# Editing a nanobody against a MoaD/ThiS family protein

Target, a MoaD/ThiS family protein: MSNVSVKVLLFATFRKKYGSKELTIECDGTLKGLIESASRILGGEFYSDVYNSERGMVRDDLIFTVNGRNIKDLKGDIELKDGDVVAIFPPLAGGINSSKLIEV

Starting nanobody, numbered sequentially rather than by an antibody scheme: QVQLVESGGGLVQAGGSLRLSCAASGSIHYILESGWYRQAPGKQRELVATIDLVGFIDYADSVKGRFTISRDNAKNTVYLQMNSLKPEDTAVYYCRHEAFKRGSVEDYWGQGTQVTVSS

This is the structural model for those sequences.
Amino acid sequence: MSNVSVKVLLFATFRKKYGSKELTIECDGTLKGLIESASRILGGEFYSDVYNSERGMVRDDLIFTVNGRNIKDLKGDIELKDGDVVAIFPPLAGGINSSKLIEV
Amino acid sequence: QVQLVESGGGLVQAGGSLRLSCAASGSIHYILESGWYRQAPGKQRELVATIDLVGFIDYADSVKGRFTISRDNAKNTVYLQMNSLKPEDTAVYYCRHEAFKRGSVEDYWGQGTQVTVSS
């Protein structure tokens, strides 16, 4: 089995720039593979907006979450699974702490 | 089951102000975006204001400079301060949370609160 189906949600200026809030992406289960596959739909500029190819990793000035968990808080190589949800926020000045959620 | 409850609506004269509040009755974990939407009779529901996880705020052009969205994480409450109200602001106002819950993204909507602005 080669590919997984991942839901990608875009927020803030990404939502405006790319005109989509949600996409379903088939990929090989890696973060790089997800971003490459999404770039084929959204355009090549998306790749450079999200991925730092020089460092081989997602840009560290973003908020990039998998199933509600920031990838900066995950250990080891990240493997995406069928049905996973990825949420991507571009860097913004003056925002709230990304690890805090509205709790009731 | 979580329910959202709007309050603060009512009848107000043009030029007046109202403050809407949206409270949740239970836990909503990992909120990605919160916002206010409105629907006037015979029209589609439209975005008024949103605030997302990183604090990015977006306003409809028709309300910029007059409305302010904010939230109080300690009270799990989202607010909409509406100043310089116009008759065209008359609508039912709905609050929304978009949140992650157990492998999916779910929308939570309130029942709405009526805002009526008389000329």

All structures and effects on binding described here are computed predictions, not measurements.

## Round 1: I28S, L53F and F56Y

I28S, L53F and F56Y together likely disfavored complex formation. In CDR1, Ile28 had only grazed target Val104. In CDR2, Leu53 had rested against target Phe89 and Leu101, and Phe56 against target Ala12, Thr13 and Lys16. The variant could not be placed reliably, so any crowding by the larger side chains remained conjecture.

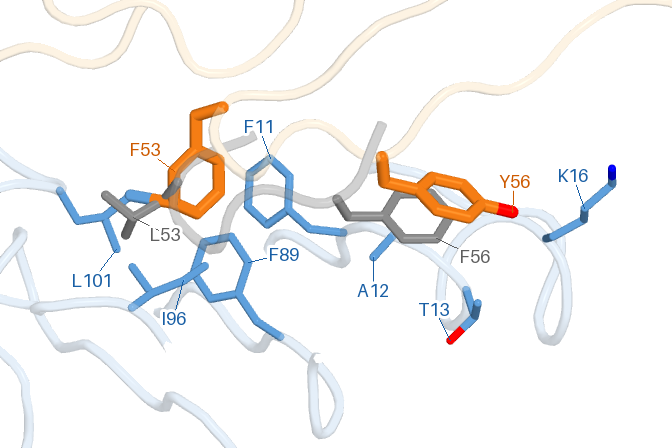
L53F and F56Y near target Ala12, Lys16, Phe89 and Leu101, with old side chains gray, new ones orange and target residues blue. Dashes in these pictures mark polar contacts in a single prediction; the discussion ignores those that don't recur across predictions.

## Round 2: S27T, Y30N and D52S

S27T, Y30N and D52S: a worse binder, by prediction. Ser27 had been peripheral, but Tyr30 had covered target Thr65, Gly68 and Leu101, and Asp52 had hydrogen-bonded to the backbone of target Ala12. Shorter side chains might have fallen short of those partners, though no dependable pose emerged to show it.

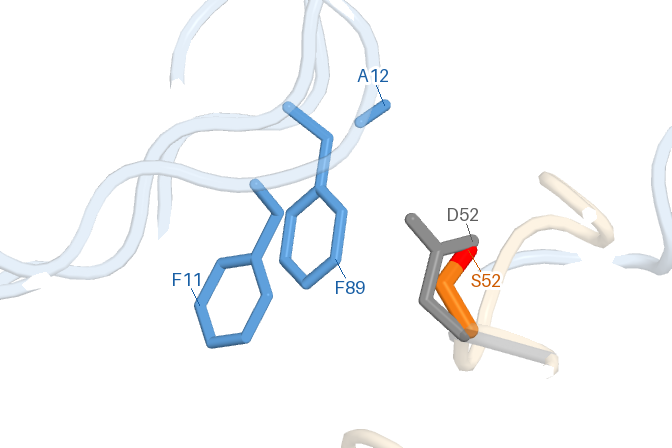
D52S, overlaid on the earlier pose, near target Phe11, Ala12 and Phe89.

## Round 3: D58L and F100L

Where D58L and F100L were made, predicted affinity slipped. Asp58 had formed a salt bridge with target Lys16, which an uncharged leucine cannot do. Phe100, in CDR3, had lain against target Asn67, Gly68 and Val85. The lost charge was a plausible cost, but the new pose was uncertain and neither edit was tested alone.

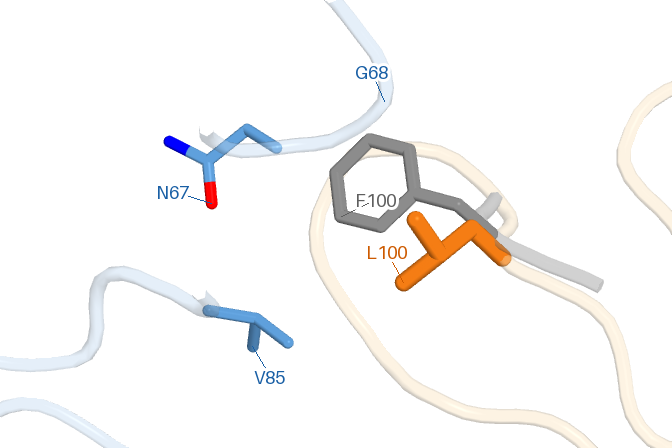
F100L near target Asn67, Gly68 and Val85.

## Round 4: G26I, I31L and F56W

G26I, I31L and F56W likely hindered complex formation. Gly26 had skimmed target Val104, Ile31 had leaned on target Ile102, and Phe56 had sat by target Ala12, Thr13 and Lys16. The new residues were all hydrophobic but differed in bulk or branching. Without a trustworthy pose, the contacts could not explain the decline.

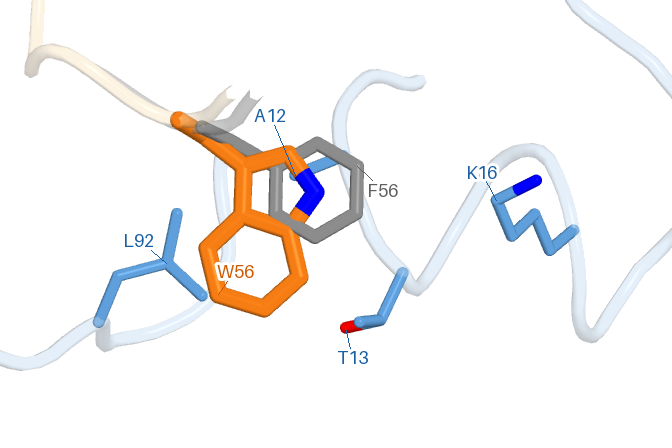
F56W, overlaid on the earlier pose, near target Ala12, Thr13, Lys16 and Leu92.

## Round 5: Y30T, I31L and F100Y

Y30T, I31L and F100Y: a binder predicted to be weaker. These edits removed a ring beside target Gly68 and Leu101, reshaped the side chain against target Ile102, and added a hydroxyl near target Asn67 and Val85. The pose was again unresolved. I31L had now appeared in two weaker variants, though never by itself.

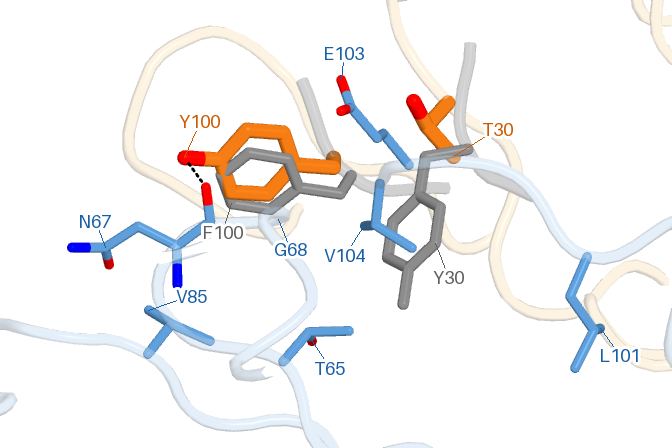
F100Y and Y30T near target Thr65, Asn67, Gly68, Val85 and Leu101.

## Round 6: Y30T and F56Y

With Y30T and F56Y, predicted affinity was roughly preserved. Thr30 held none of the tyrosine's contacts steadily. Tyr56 stayed on target Ala12 and Thr13 while trading Lys16 for Leu92. This tolerance suggested that neither edit alone explained the earlier declines. The starting sequence remained the working design.

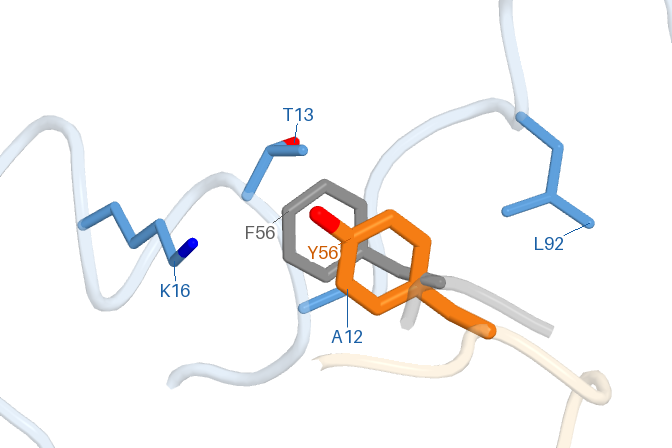
F56Y near target Ala12, Thr13, Lys16 and Leu92.

## Round 7: H29V and F100V

H29V and F100V likely favored complex formation by a wide margin, and both entered the working design. His29 had brushed target Glu103, whereas Val29 had no stable partner. Val100 kept target Asn67 and Val85 but released Gly68.

Elsewhere, binder Leu32 gained target Ala87 and binder Glu33 gained target Phe11, while Asp52 lost its hydrogen bond to target Ala12. Smaller side chains may have let the loops settle differently, but neither edit could be credited separately.

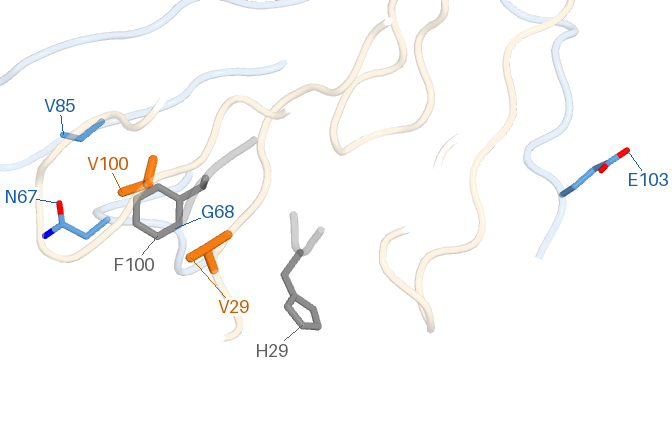
F100V and H29V near target Asn67, Gly68, Val85 and Glu103.

## Round 8: L53H, I57V and Y59L

L53H, I57V and Y59L: a much worse binder in the prediction. Of these CDR2 residues, only Leu53 had consistently touched the target, at Phe89. Polar histidine may have suited that hydrophobic surface poorly, or the other edits may have disturbed the loop's support. No reliable pose distinguished these possibilities.

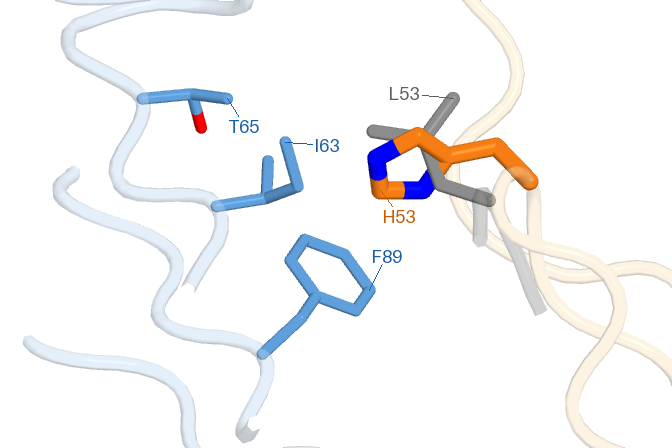
L53H, overlaid on the earlier pose, near target Ile63, Thr65 and Phe89.

## Round 9: Y30T and S34T

Where Y30T and S34T were made, modelled affinity held about level, and neither was kept. Tyr30 had by now settled against target Gly68 and Arg69. Thr30 gave up Arg69 but hydrogen-bonded to the Gly68 backbone, perhaps an even exchange. Binder position 34 made no lasting contact as either residue.

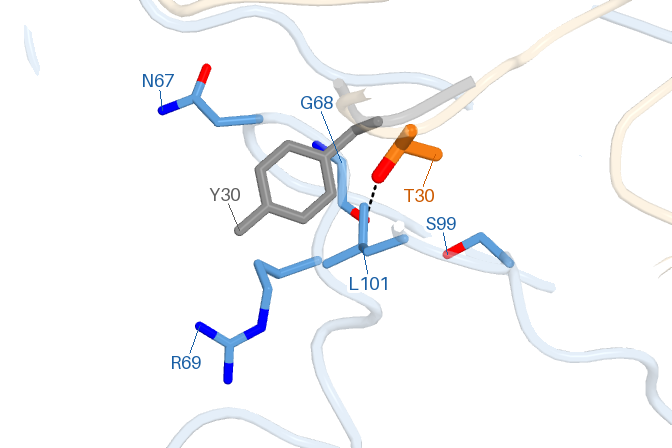
Y30T near target Asn67, Gly68, Arg69 and Leu101.

## Round 10: Y30L, F56V and G103S

Y30L, F56V and G103S likely disfavored complex formation strongly. They removed the binder's rings from target Gly68 and Arg69 and from target Ala12, Thr13 and Leu92. Gly103 had only skirted target Asn67, Gly83 and Val85. Leucine lacks threonine's hydroxyl and valine covers less than phenylalanine, but the indeterminate pose left either explanation tentative.

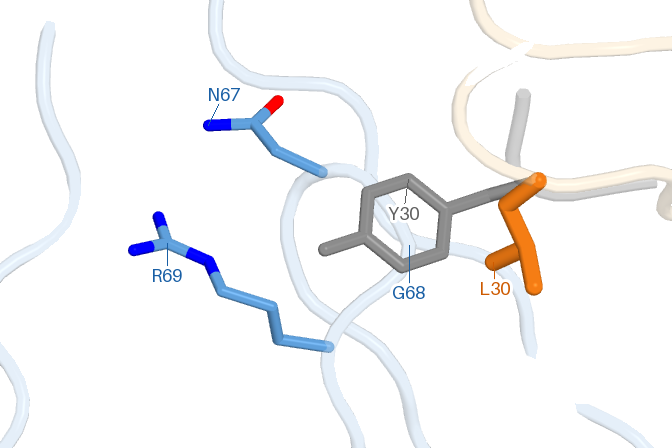
Y30L, overlaid on the earlier pose, near target Asn67, Gly68 and Arg69.

## Round 11: L53P and V100I

L53P and V100I: a far weaker predicted binder, with no credible pose. Leu53 had contacted target Phe89, and Val100 target Asn67 and Val85. Proline restricts the backbone and may have distorted CDR2, while isoleucine added bulk where a small residue had been accommodated.

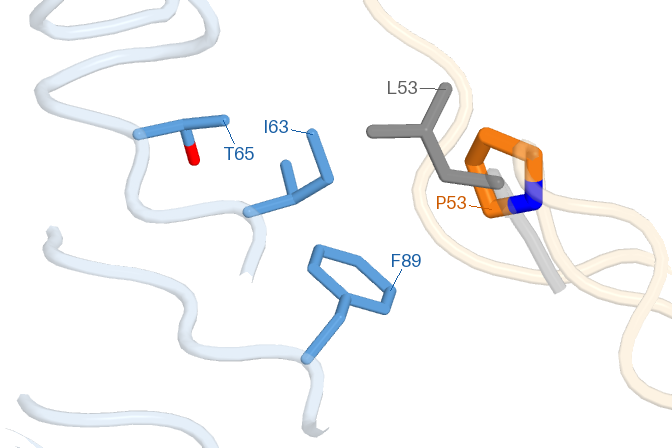
L53P, overlaid on the earlier pose, near target Ile63, Thr65 and Phe89.

## Round 12: I28S and G103R

With I28S and G103R, predicted affinity climbed, and both joined the working design. Arg103 reached target Lys81, Gly83 and Asp84, forming a salt bridge with the aspartate that glycine could not offer.

Ile28 had lacked a steady partner, but Ser28 and its neighbor Val29 now made backbone-to-backbone hydrogen bonds with target Val104. Binder Tyr30 and Ile31 also gained contact with that tail, although Glu33 left target Phe11. The charge pair, the closer tail, or both could have accounted for the gain.

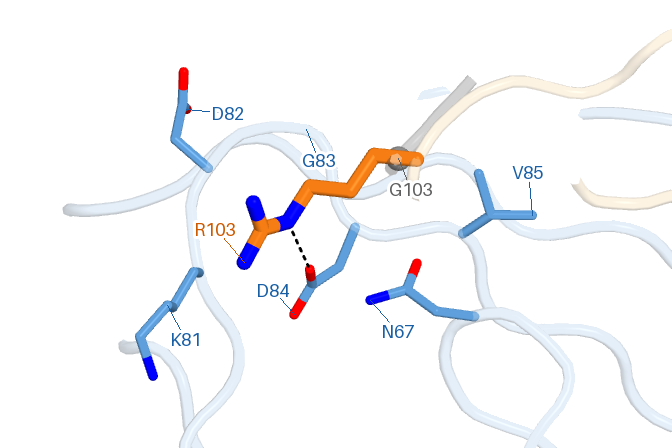
G103R near target Lys81, Asp82, Gly83 and Asp84.

## Round 13: Y30N, I31T and L32P

Y30N, I31T and L32P likely impaired complex formation severely. Asn30 left target Gly68, Arg69 and Glu103 for Ile102 and Val104. Ile31 had nestled against those last two residues and bonded to the Ile102 backbone, but Thr31 merely grazed Ile102. Pro32 kept target Phe11 and Phe89 while losing Ala87. The backbone bonds from binder Ser28 and Val29 also vanished, suggesting that CDR1 had largely released the tail.

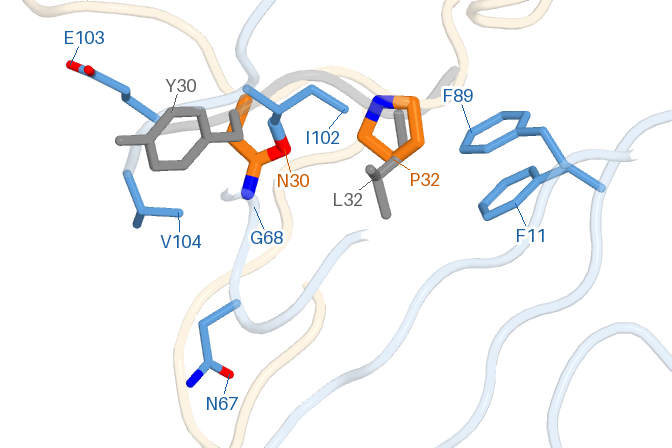
Y30N and L32P near target Phe11, Gly68, Phe89, Ile102 and Val104.

## Round 14: G26L and V105Y

G26L and V105Y: a poorer binder, as computed. Tyr105 retained the valine's contacts with target Leu9 and Val85 and added Lys7. Leu26, however, lost the glycine's faint touch on target Val104, and binder Ser28 and Val29 lost their backbone bonds there. Loosening the tail apparently outweighed the new contacts, including one between binder Phe56 and target Leu92.

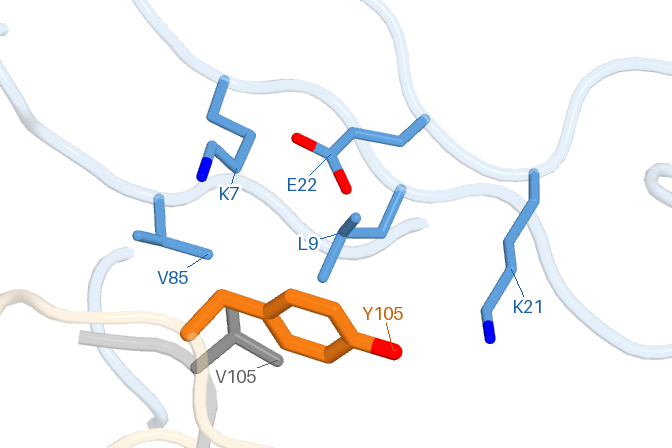
V105Y near target Lys7, Leu9 and Val85.

## Round 15: Y30F and S104G

Where Y30F and S104G were made, expected affinity fell. Lacking the hydroxyl, Phe30 kept target Gly68 but exchanged Arg69 and Glu103 for Leu101. Binder position 104 stayed marginally in touch with target Val85, yet neighboring Arg103 withdrew from target Lys81 and Gly83, possibly because glycine made CDR3 more flexible. Binder Leu53 also lost target Ile102.

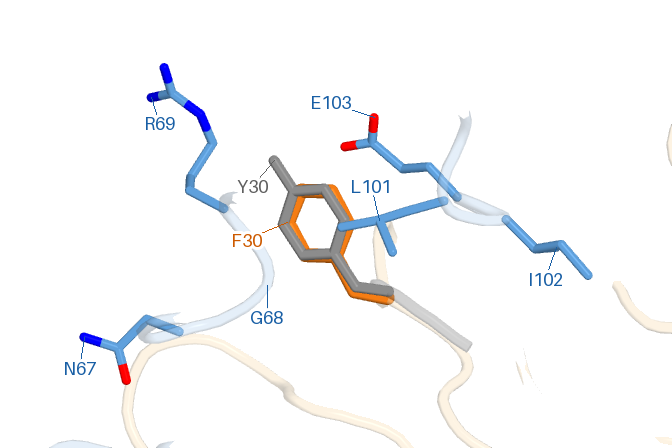
Y30F near target Gly68, Arg69, Leu101 and Glu103.

## Round 16: Y30T, V54T and D58E

Y30T, V54T and D58E likely promoted complex formation, and all three were carried forward. Thr30 gave up target Arg69 and Glu103, hydrogen-bonded to the Gly68 backbone and touched Leu101. Thr54 kept the valine's contacts with target Phe89 and Leu92 but not Ile63. Glu58 preserved the salt bridge to target Lys16.

Binder Glu98 also switched its salt bridge from target Lys21 to Arg15, and Val100 moved from target Val85 toward Gly68. Since Y30T had appeared in level and weaker variants too, the benefit may have depended on its companions or on earlier edits.

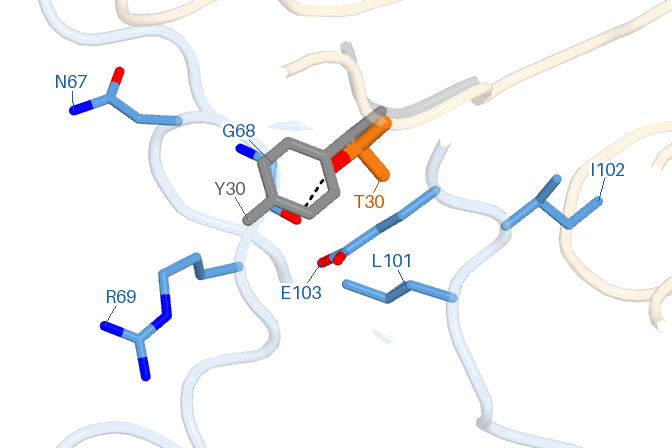
Y30T near target Gly68, Arg69, Leu101 and Glu103.

## Round 17: I31D and R102E

I31D and R102E: a loss of predicted affinity. Asp31 kept neither the isoleucine's contacts with target Ile102 and Val104 nor its backbone bond, and binder Val29 and Thr30 also loosened from the tail. Position 102 of the binder only brushed target Asn67 with either charge. A carboxylate facing hydrophobic side chains was therefore the likelier cause.

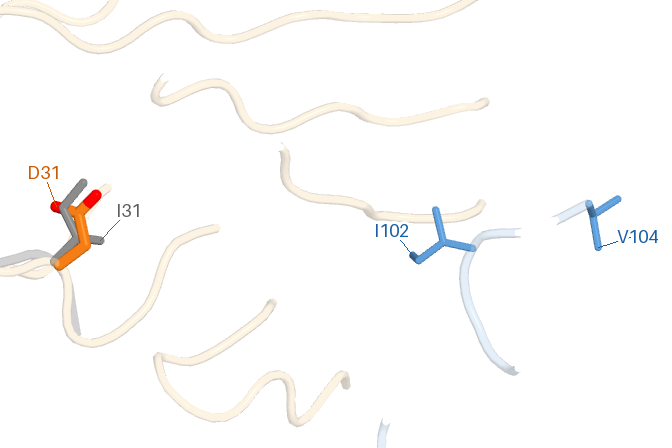
I31D near target Ile102 and Val104.

## Round 18: L53M, A99G and K101R

With L53M, A99G and K101R, computed affinity was essentially unchanged, and the working design stood. Met53 kept target Phe89 and Leu101 but lost Ile63, consistent with a site that accepts a flexible hydrophobic chain. Binder positions 99 and 101 made no persistent contact before or after. Binder Val100 regained target Val85, while Val29 lost its packing against target Val104.

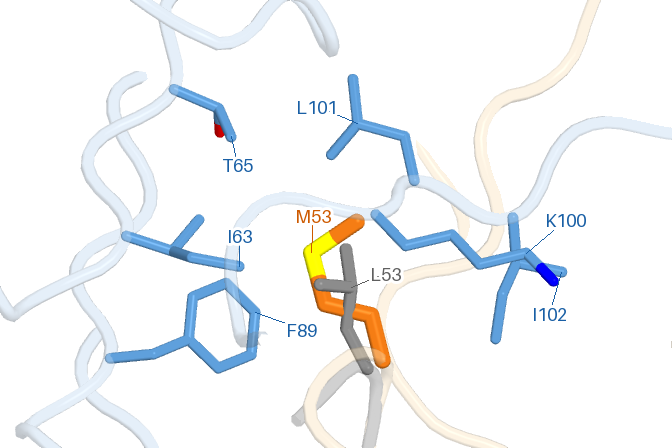
L53M near target Ile63, Phe89 and Leu101.

## The resulting design

The best design came from round 16 and carried I28S, H29V, Y30T, V54T, D58E, F100V and G103R. It was predicted to bind far better than the start, with a confidently modelled interface.

Final sequence: QVQLVESGGGLVQAGGSLRLSCAASGSSVTILESGWYRQAPGKQRELVATIDLTGFIEYADSVKGRFTISRDNAKNTVYLQMNSLKPEDTAVYYCRHEAVKRRSVEDYWGQGTQVTVSS

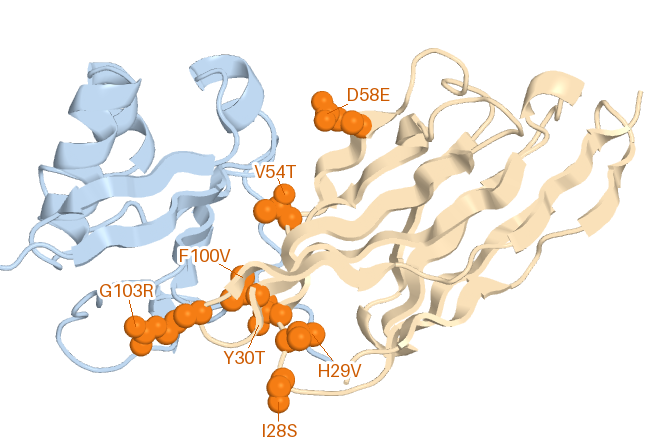
The whole final complex, with the target pale blue, the binder pale orange and side chains that differ from the start as orange spheres.

## What this target wants from a binder

The predictions favor hydrophobic cover over the target's strands. Binder Leu32 lay against target Phe11, Ala87 and Phe89, Leu53 against Ile63 and Phe89, and Val105 against Leu9 and Val85. Methionine was tolerated at binder position 53, and threonine at 54. They also favor phenylalanine or tyrosine at 56, beside target Ala12 and Thr13, and a compact valine at 100, beside target Asn67.

They favor a CDR1 that holds the target's tail, with backbone bonds from positions 28, 29 and 31 to target Val104 and Ile102, and an isoleucine at 31. Binder framework residues Val2, Arg71, Asn73 and Asn76 also touched that tail. At position 30, threonine offered a hydrogen bond to target Gly68.

Around this core, the models favor complementary charges: acidic binder residues at 33 and 98 for target Arg15 and at 58 for target Lys16, and arginine at 103 for target Asp84.

The predictions argue against proline at binder positions 32 and 53, polar replacements at 31 and 53, bulk at 26, and loss of the ring at 56 or the charge at 58. Each appeared only alongside other edits, so these cautions are inferences.